Designing a nanobody against a Varibaculum oxidoreductase

The site on this Gfo/Idh/MocA family oxidoreductase from Varibaculum combines loops rich in aspartate with strands bearing nonpolar side chains. A binder must cover the greasy surface without stranding charged groups away from water or a partner. All structures and outcomes here are computed, and none comes from a laboratory measurement.

Target sequence: MLKFGLLGAGRIGHVHAKTLAANPDASLEVVFDIRQEAADELAKKYGGRGVTDEKEIWDNPDIDAVIIGSPTPLHVPHIIAAAKSGKAALCEKPVAMETAKVEELREALKGLDPTVMMGFNRRFDP

Starting nanobody: EVQLVESGGGVVQPGGSLRLSCAASGSDFSLYRMAWYRQAPGKQRELVALIDTVGITKSADSVKGRFTISRVNAKDTVYLQMNSLRPEDTALYYCYMYRVVRLRRLEYWGQGTLVTVSS

Numbering runs sequentially along each chain and follows no antibody scheme. Each trial mutates the best design so far and is compared with it; only improvements carry forward.

Trial 1. R99F changes a CDR3 arginine that has no steady contact with the target. Is the binder improved by it? Prediction: It appears not; binding worsens greatly. No reliable pose emerges. The contacts do not explain this, though arginine may support the loop's shape or supply useful charge.

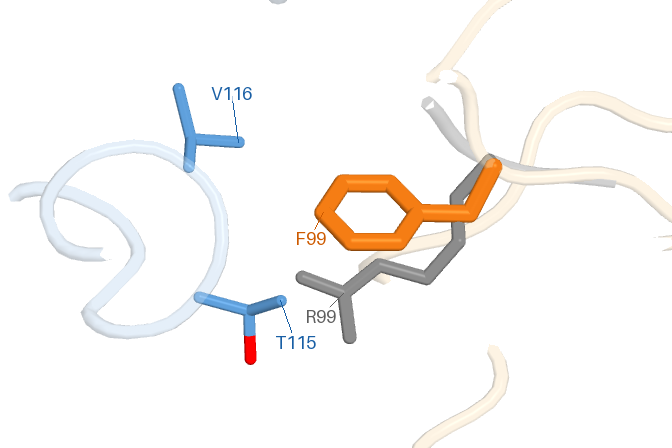
R99F overlaid on the earlier pose near target T115 and V116, with the old side chain gray, the new one orange and target residues blue. These views use one predicted model apiece and draw its polar contacts as dashes; the description keeps to bonds found in a majority of the models.

Trial 2. L50F replaces a CDR2 leucine resting against target P61. Would it leave the binder binding any differently? Prediction: Yes, far more weakly. The complex has no dependable arrangement, perhaps because a rigid ring cannot fit where leucine does.

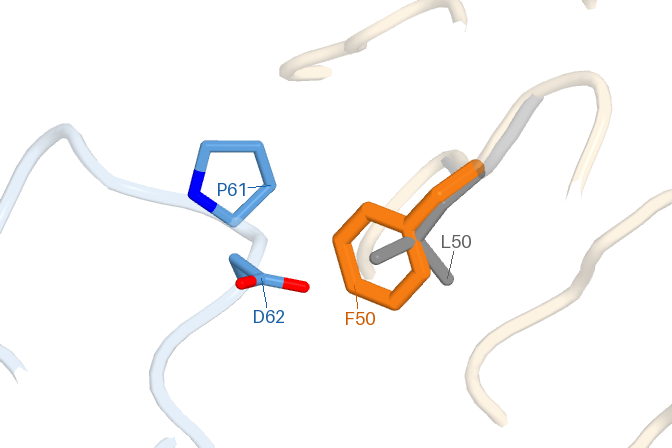
L50F overlaid on the earlier pose, with target P61 and D62.

Trial 3. R105W replaces a CDR3 arginine that forms a salt bridge with target D64. What's the binding verdict? Prediction: Unfavorable, with much weaker binding. The binder's placement becomes uncertain. Tryptophan is bulky and neutral, so it probably leaves the aspartate poorly compensated.

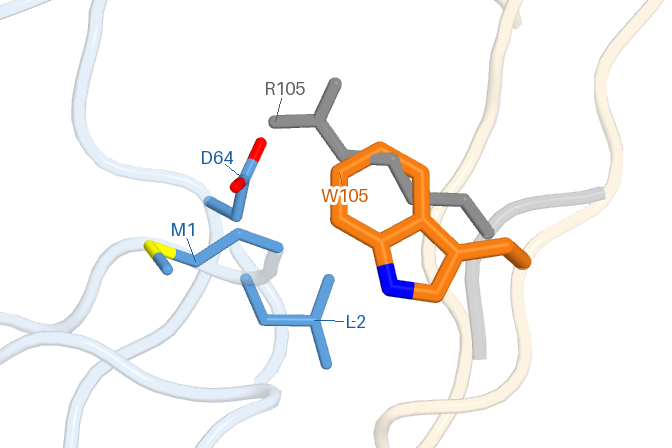
R105W overlaid on the earlier pose, with target M1, L2 and D64.

Trial 4. R99Y puts tyrosine in place of the CDR3 arginine that lacks a steady target contact. Does it strengthen the binder's hold? Prediction: No, binding gets far weaker. No trustworthy pose is found. As with phenylalanine, a ring seems a poor substitute for arginine, even with a hydroxyl added.

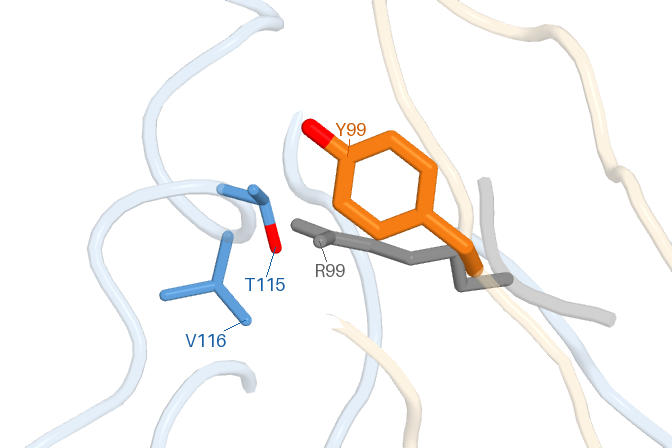
R99Y near target T115 and V116.

Trial 5. K58S shortens a CDR2 lysine that lies against target D62 and forms a salt bridge with it. Is the binder improved? Prediction: It appears so, and the mutation is kept. Serine hydrogen-bonds to the same aspartate. A short donor may cost less to hold in place than a long, flexible lysine.

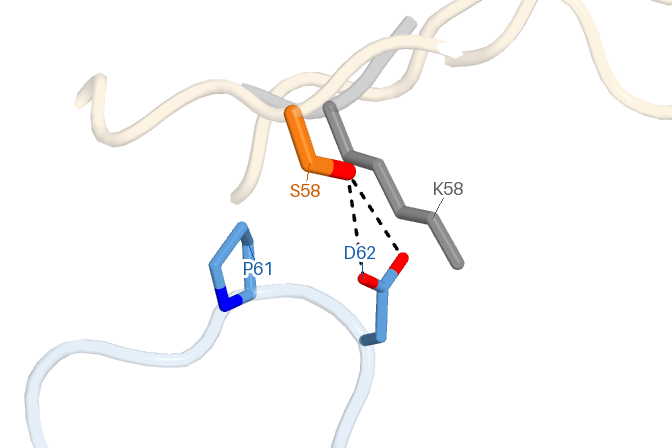
K58S with target P61 and D62.

Trial 6. I56Y replaces a CDR2 isoleucine touching target D59 and P61. Would the binder bind any differently? Prediction: Yes, more strongly, so it joins K58S. Tyrosine retains both contacts and adds a hydrogen bond to target D59. The ring, the hydroxyl or both could account for the gain.

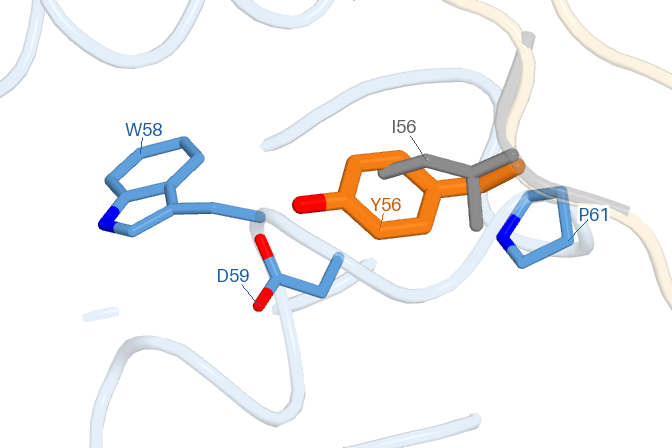
I56Y with target W58, D59 and P61.

Trial 7. R33K changes a CDR1 arginine that hydrogen-bonds to the backbone of target I63 and G86, close to the like charge of target K87. What's the binding verdict? Prediction: Favorable, with stronger binding, and the mutation carries forward. Lysine bonds to the backbone of target P61 and I63 and forms a salt bridge with target D64, though target K87 remains near. Binder L50 also gains contact with target D62, and binder L103 with target M117. The compact amine probably suits this cluster of oxygens, letting the surfaces settle together.

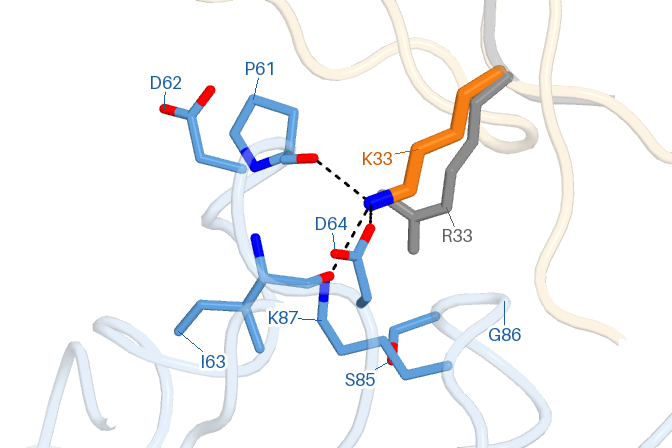
R33K with target P61 through D64 and S85 through K87.

Trial 8. Y56F removes the hydroxyl from the CDR2 tyrosine that covers target D59 and P61 and hydrogen-bonds to the aspartate. Does it strengthen the hold? Prediction: No, binding stays roughly where it was, and tyrosine remains. Phenylalanine touches both residues without the hydrogen bond, while binder L103 loses contact with target M117. The ring seems to matter more than the hydroxyl.

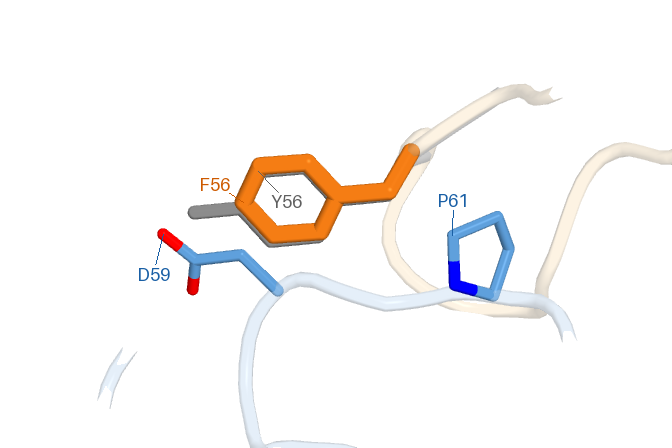
Y56F with target D59 and P61.

Trial 9. R105Y replaces the CDR3 arginine that now bonds to the backbone of target M1 and pairs with target D64. Is the binder improved? Prediction: It appears not; binding worsens. Tyrosine keeps the backbone bond, lies against target M1, L2 and D64, and hydrogen-bonds to that aspartate, but binder Y98 loses its own bond to it. The added packing apparently cannot repay the loss of that bond and the salt bridge.

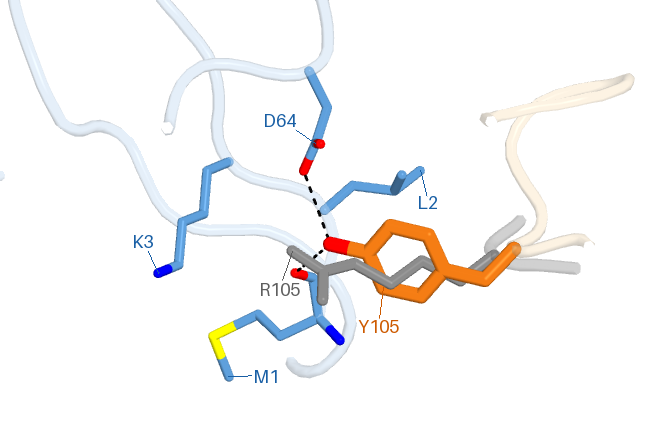
R105Y with target M1, L2, K3 and D64.

Trial 10. L50V shortens the CDR2 leucine now contacting target P61 and D62. Would the binder bind any differently? Prediction: Yes, much more weakly. No convincing complex forms, perhaps because valine falls short of the target loop. Since phenylalanine also fares badly, leucine's particular size and shape seem important.

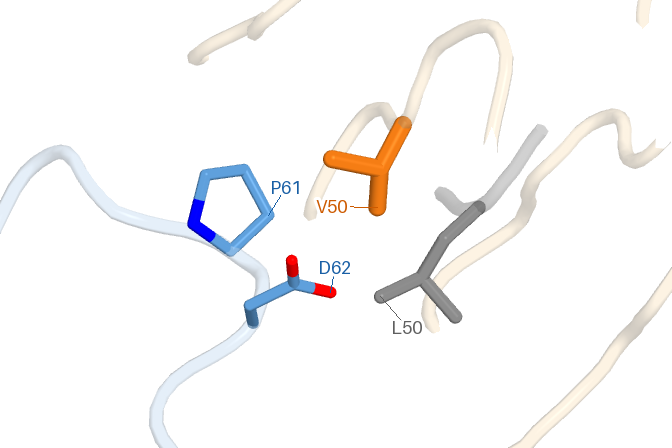
L50V with target P61 and D62.

Trial 11. L103D replaces a CDR3 leucine nestled against target L2, L90 and M117. What's the binding verdict? Prediction: Unfavorable, with far weaker binding. The pose becomes unreliable. Aspartate would have to shed water to sit among nonpolar side chains, a likely source of the loss.

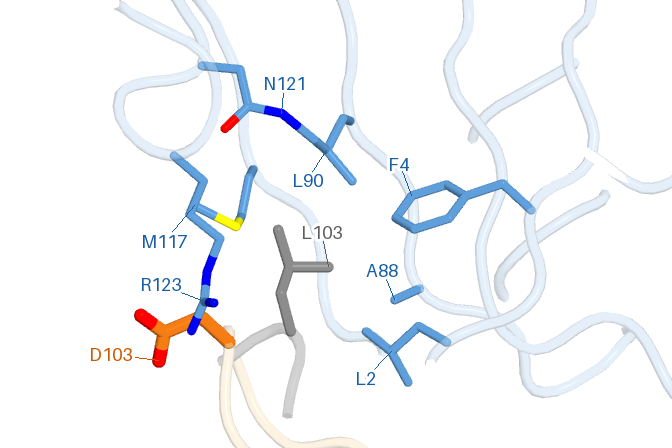
L103D overlaid on the earlier pose, with target residues including L2, L90 and M117.

Trial 12. T53V swaps a hydroxyl for a methyl group on a CDR2 threonine that only grazes target S85 and G86. Does it strengthen the hold? Prediction: No, binding stays about level, so threonine is retained. Valine brushes the same residues just as lightly, suggesting that the hydroxyl contributes little.

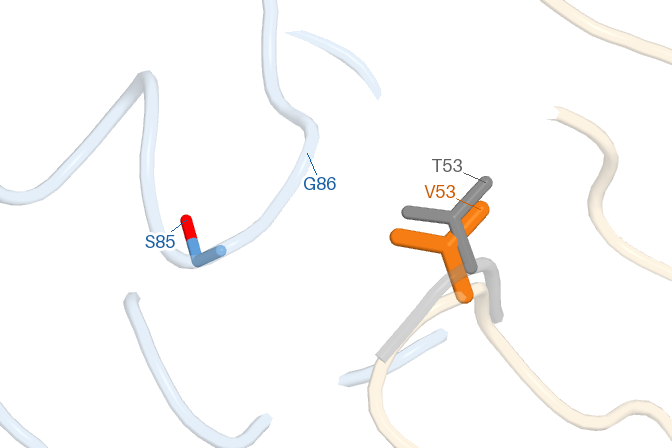
T53V with target S85 and G86.

Trial 13. Y56S puts serine in place of the CDR2 tyrosine that spans target D59 and P61 and hydrogen-bonds to the former. Is the binder improved? Prediction: It appears not; binding worsens sharply. Serine touches only target P61, and binder K33 is no longer close to target K87. Given that phenylalanine is tolerated, losing the ring's broad surface is the likely cause.

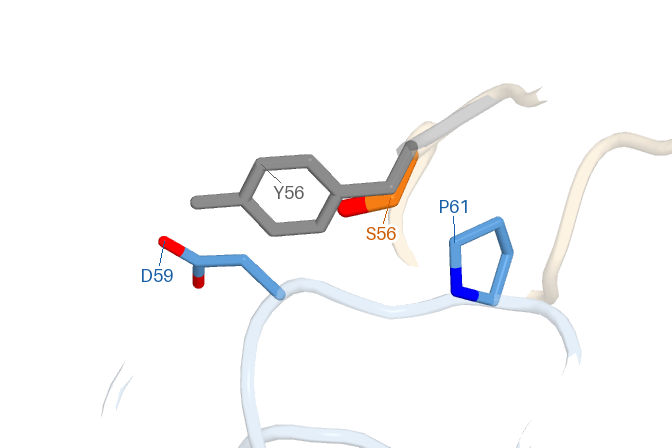
Y56S with target D59 and P61.

Trial 14. R99G removes the side chain of a CDR3 arginine that, in the best design so far, forms a salt bridge with target D113. Would the binder bind any differently? Prediction: Yes, far more weakly. No pose can be assigned with confidence. Glycine may loosen the loop, but all three replacements remove the positive charge, which suggests a shared cause.

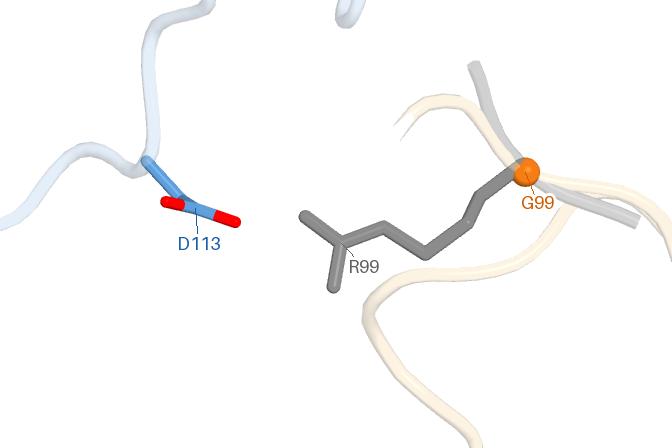
R99G overlaid on the earlier pose, with target D113.

Trial 15. L103T places threonine where the CDR3 leucine meets target L2, L90 and M117. What's the binding verdict? Prediction: Unfavorable, with much weaker binding. The binder finds no clear position. Threonine is neutral, so charge alone cannot explain both losses here; the patch probably needs a longer, nonpolar side chain.

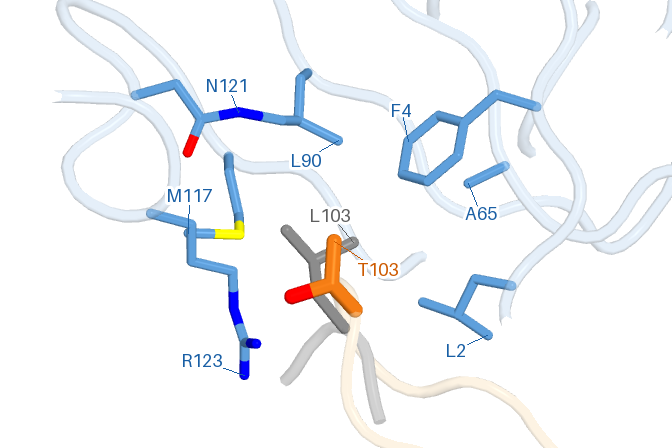
L103T overlaid on the earlier pose, with target residues including L2, L90 and M117.

Trial 16. S58D replaces the CDR2 serine that hydrogen-bonds to target D62. Does it strengthen the hold? Prediction: No, binding gets far weaker. The complex lacks a credible pose. Serine and lysine can both donate a hydrogen bond to that aspartate, whereas a second carboxylate probably repels it.

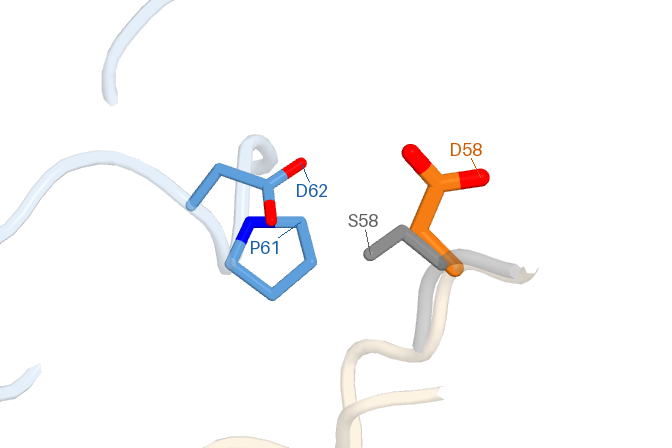
S58D overlaid on the earlier pose, with target P61 and D62.

Trial 17. V54P changes a CDR2 valine leaning on target S85. Is the binder improved? Prediction: It appears not; essentially nothing changes, and valine stays. Proline makes the same contact, so the loop seems to accept its backbone constraint without benefiting from it.

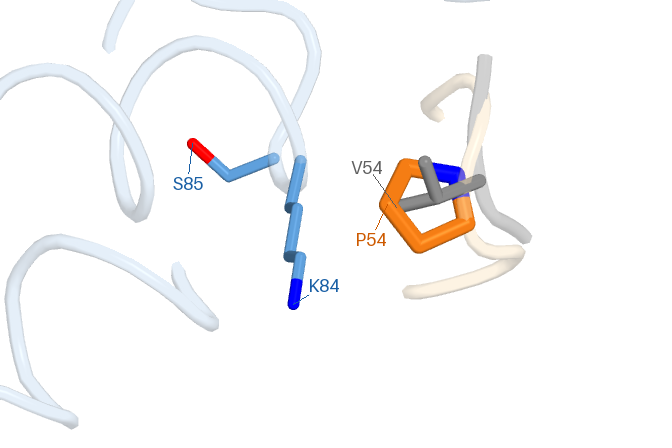
V54P with target K84 and S85.

Trial 18. V100W enlarges a CDR3 valine that sits against target L2 and D64. Would the binder bind any differently? Prediction: Yes, much more weakly. No well-defined pose results. Tryptophan is probably too large for this space and may disturb the bonds around target D64.

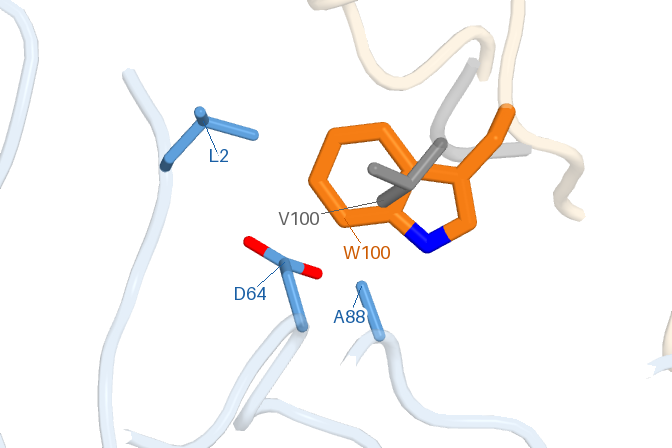
V100W with target L2, D64 and A88.

The best design overall comes from trial 7 and carries K58S, I56Y and R33K. It is predicted to bind far better than the starting nanobody, with moderate confidence in the modelled interface.

Final nanobody: EVQLVESGGGVVQPGGSLRLSCAASGSDFSLYKMAWYRQAPGKQRELVALIDTVGYTSSADSVKGRFTISRVNAKDTVYLQMNSLRPEDTALYYCYMYRVVRLRRLEYWGQGTLVTVSS

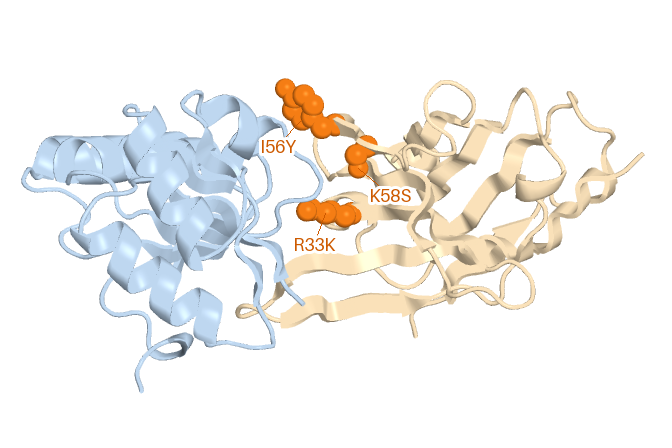
The whole final complex, with the target pale blue, the binder pale orange and side chains that differ from the start as orange spheres.

The predictions favor a binder that meets the target's aspartates with positive charges and hydrogen-bond donors. Binder K33, Y98 and R105 converge on target D64, with lysine preferred to arginine at 33. Binder R99 pairs with target D113, and a short, neutral serine at binder 58 suits target D62.

They also favor closely fitted packing: on the binder, leucine at 50 and an aromatic ring at 56 meet target P61, a small valine at 100 meets target L2, and leucine at 103 covers target L2, L90 and M117. Binder positions 53 and 54 tolerate the one substitution tried at each. The changes to avoid in the binder are losing arginine at 99 or 105, placing an acid at 58, resizing 50, enlarging 100, and putting short polar side chains at 56 or 103.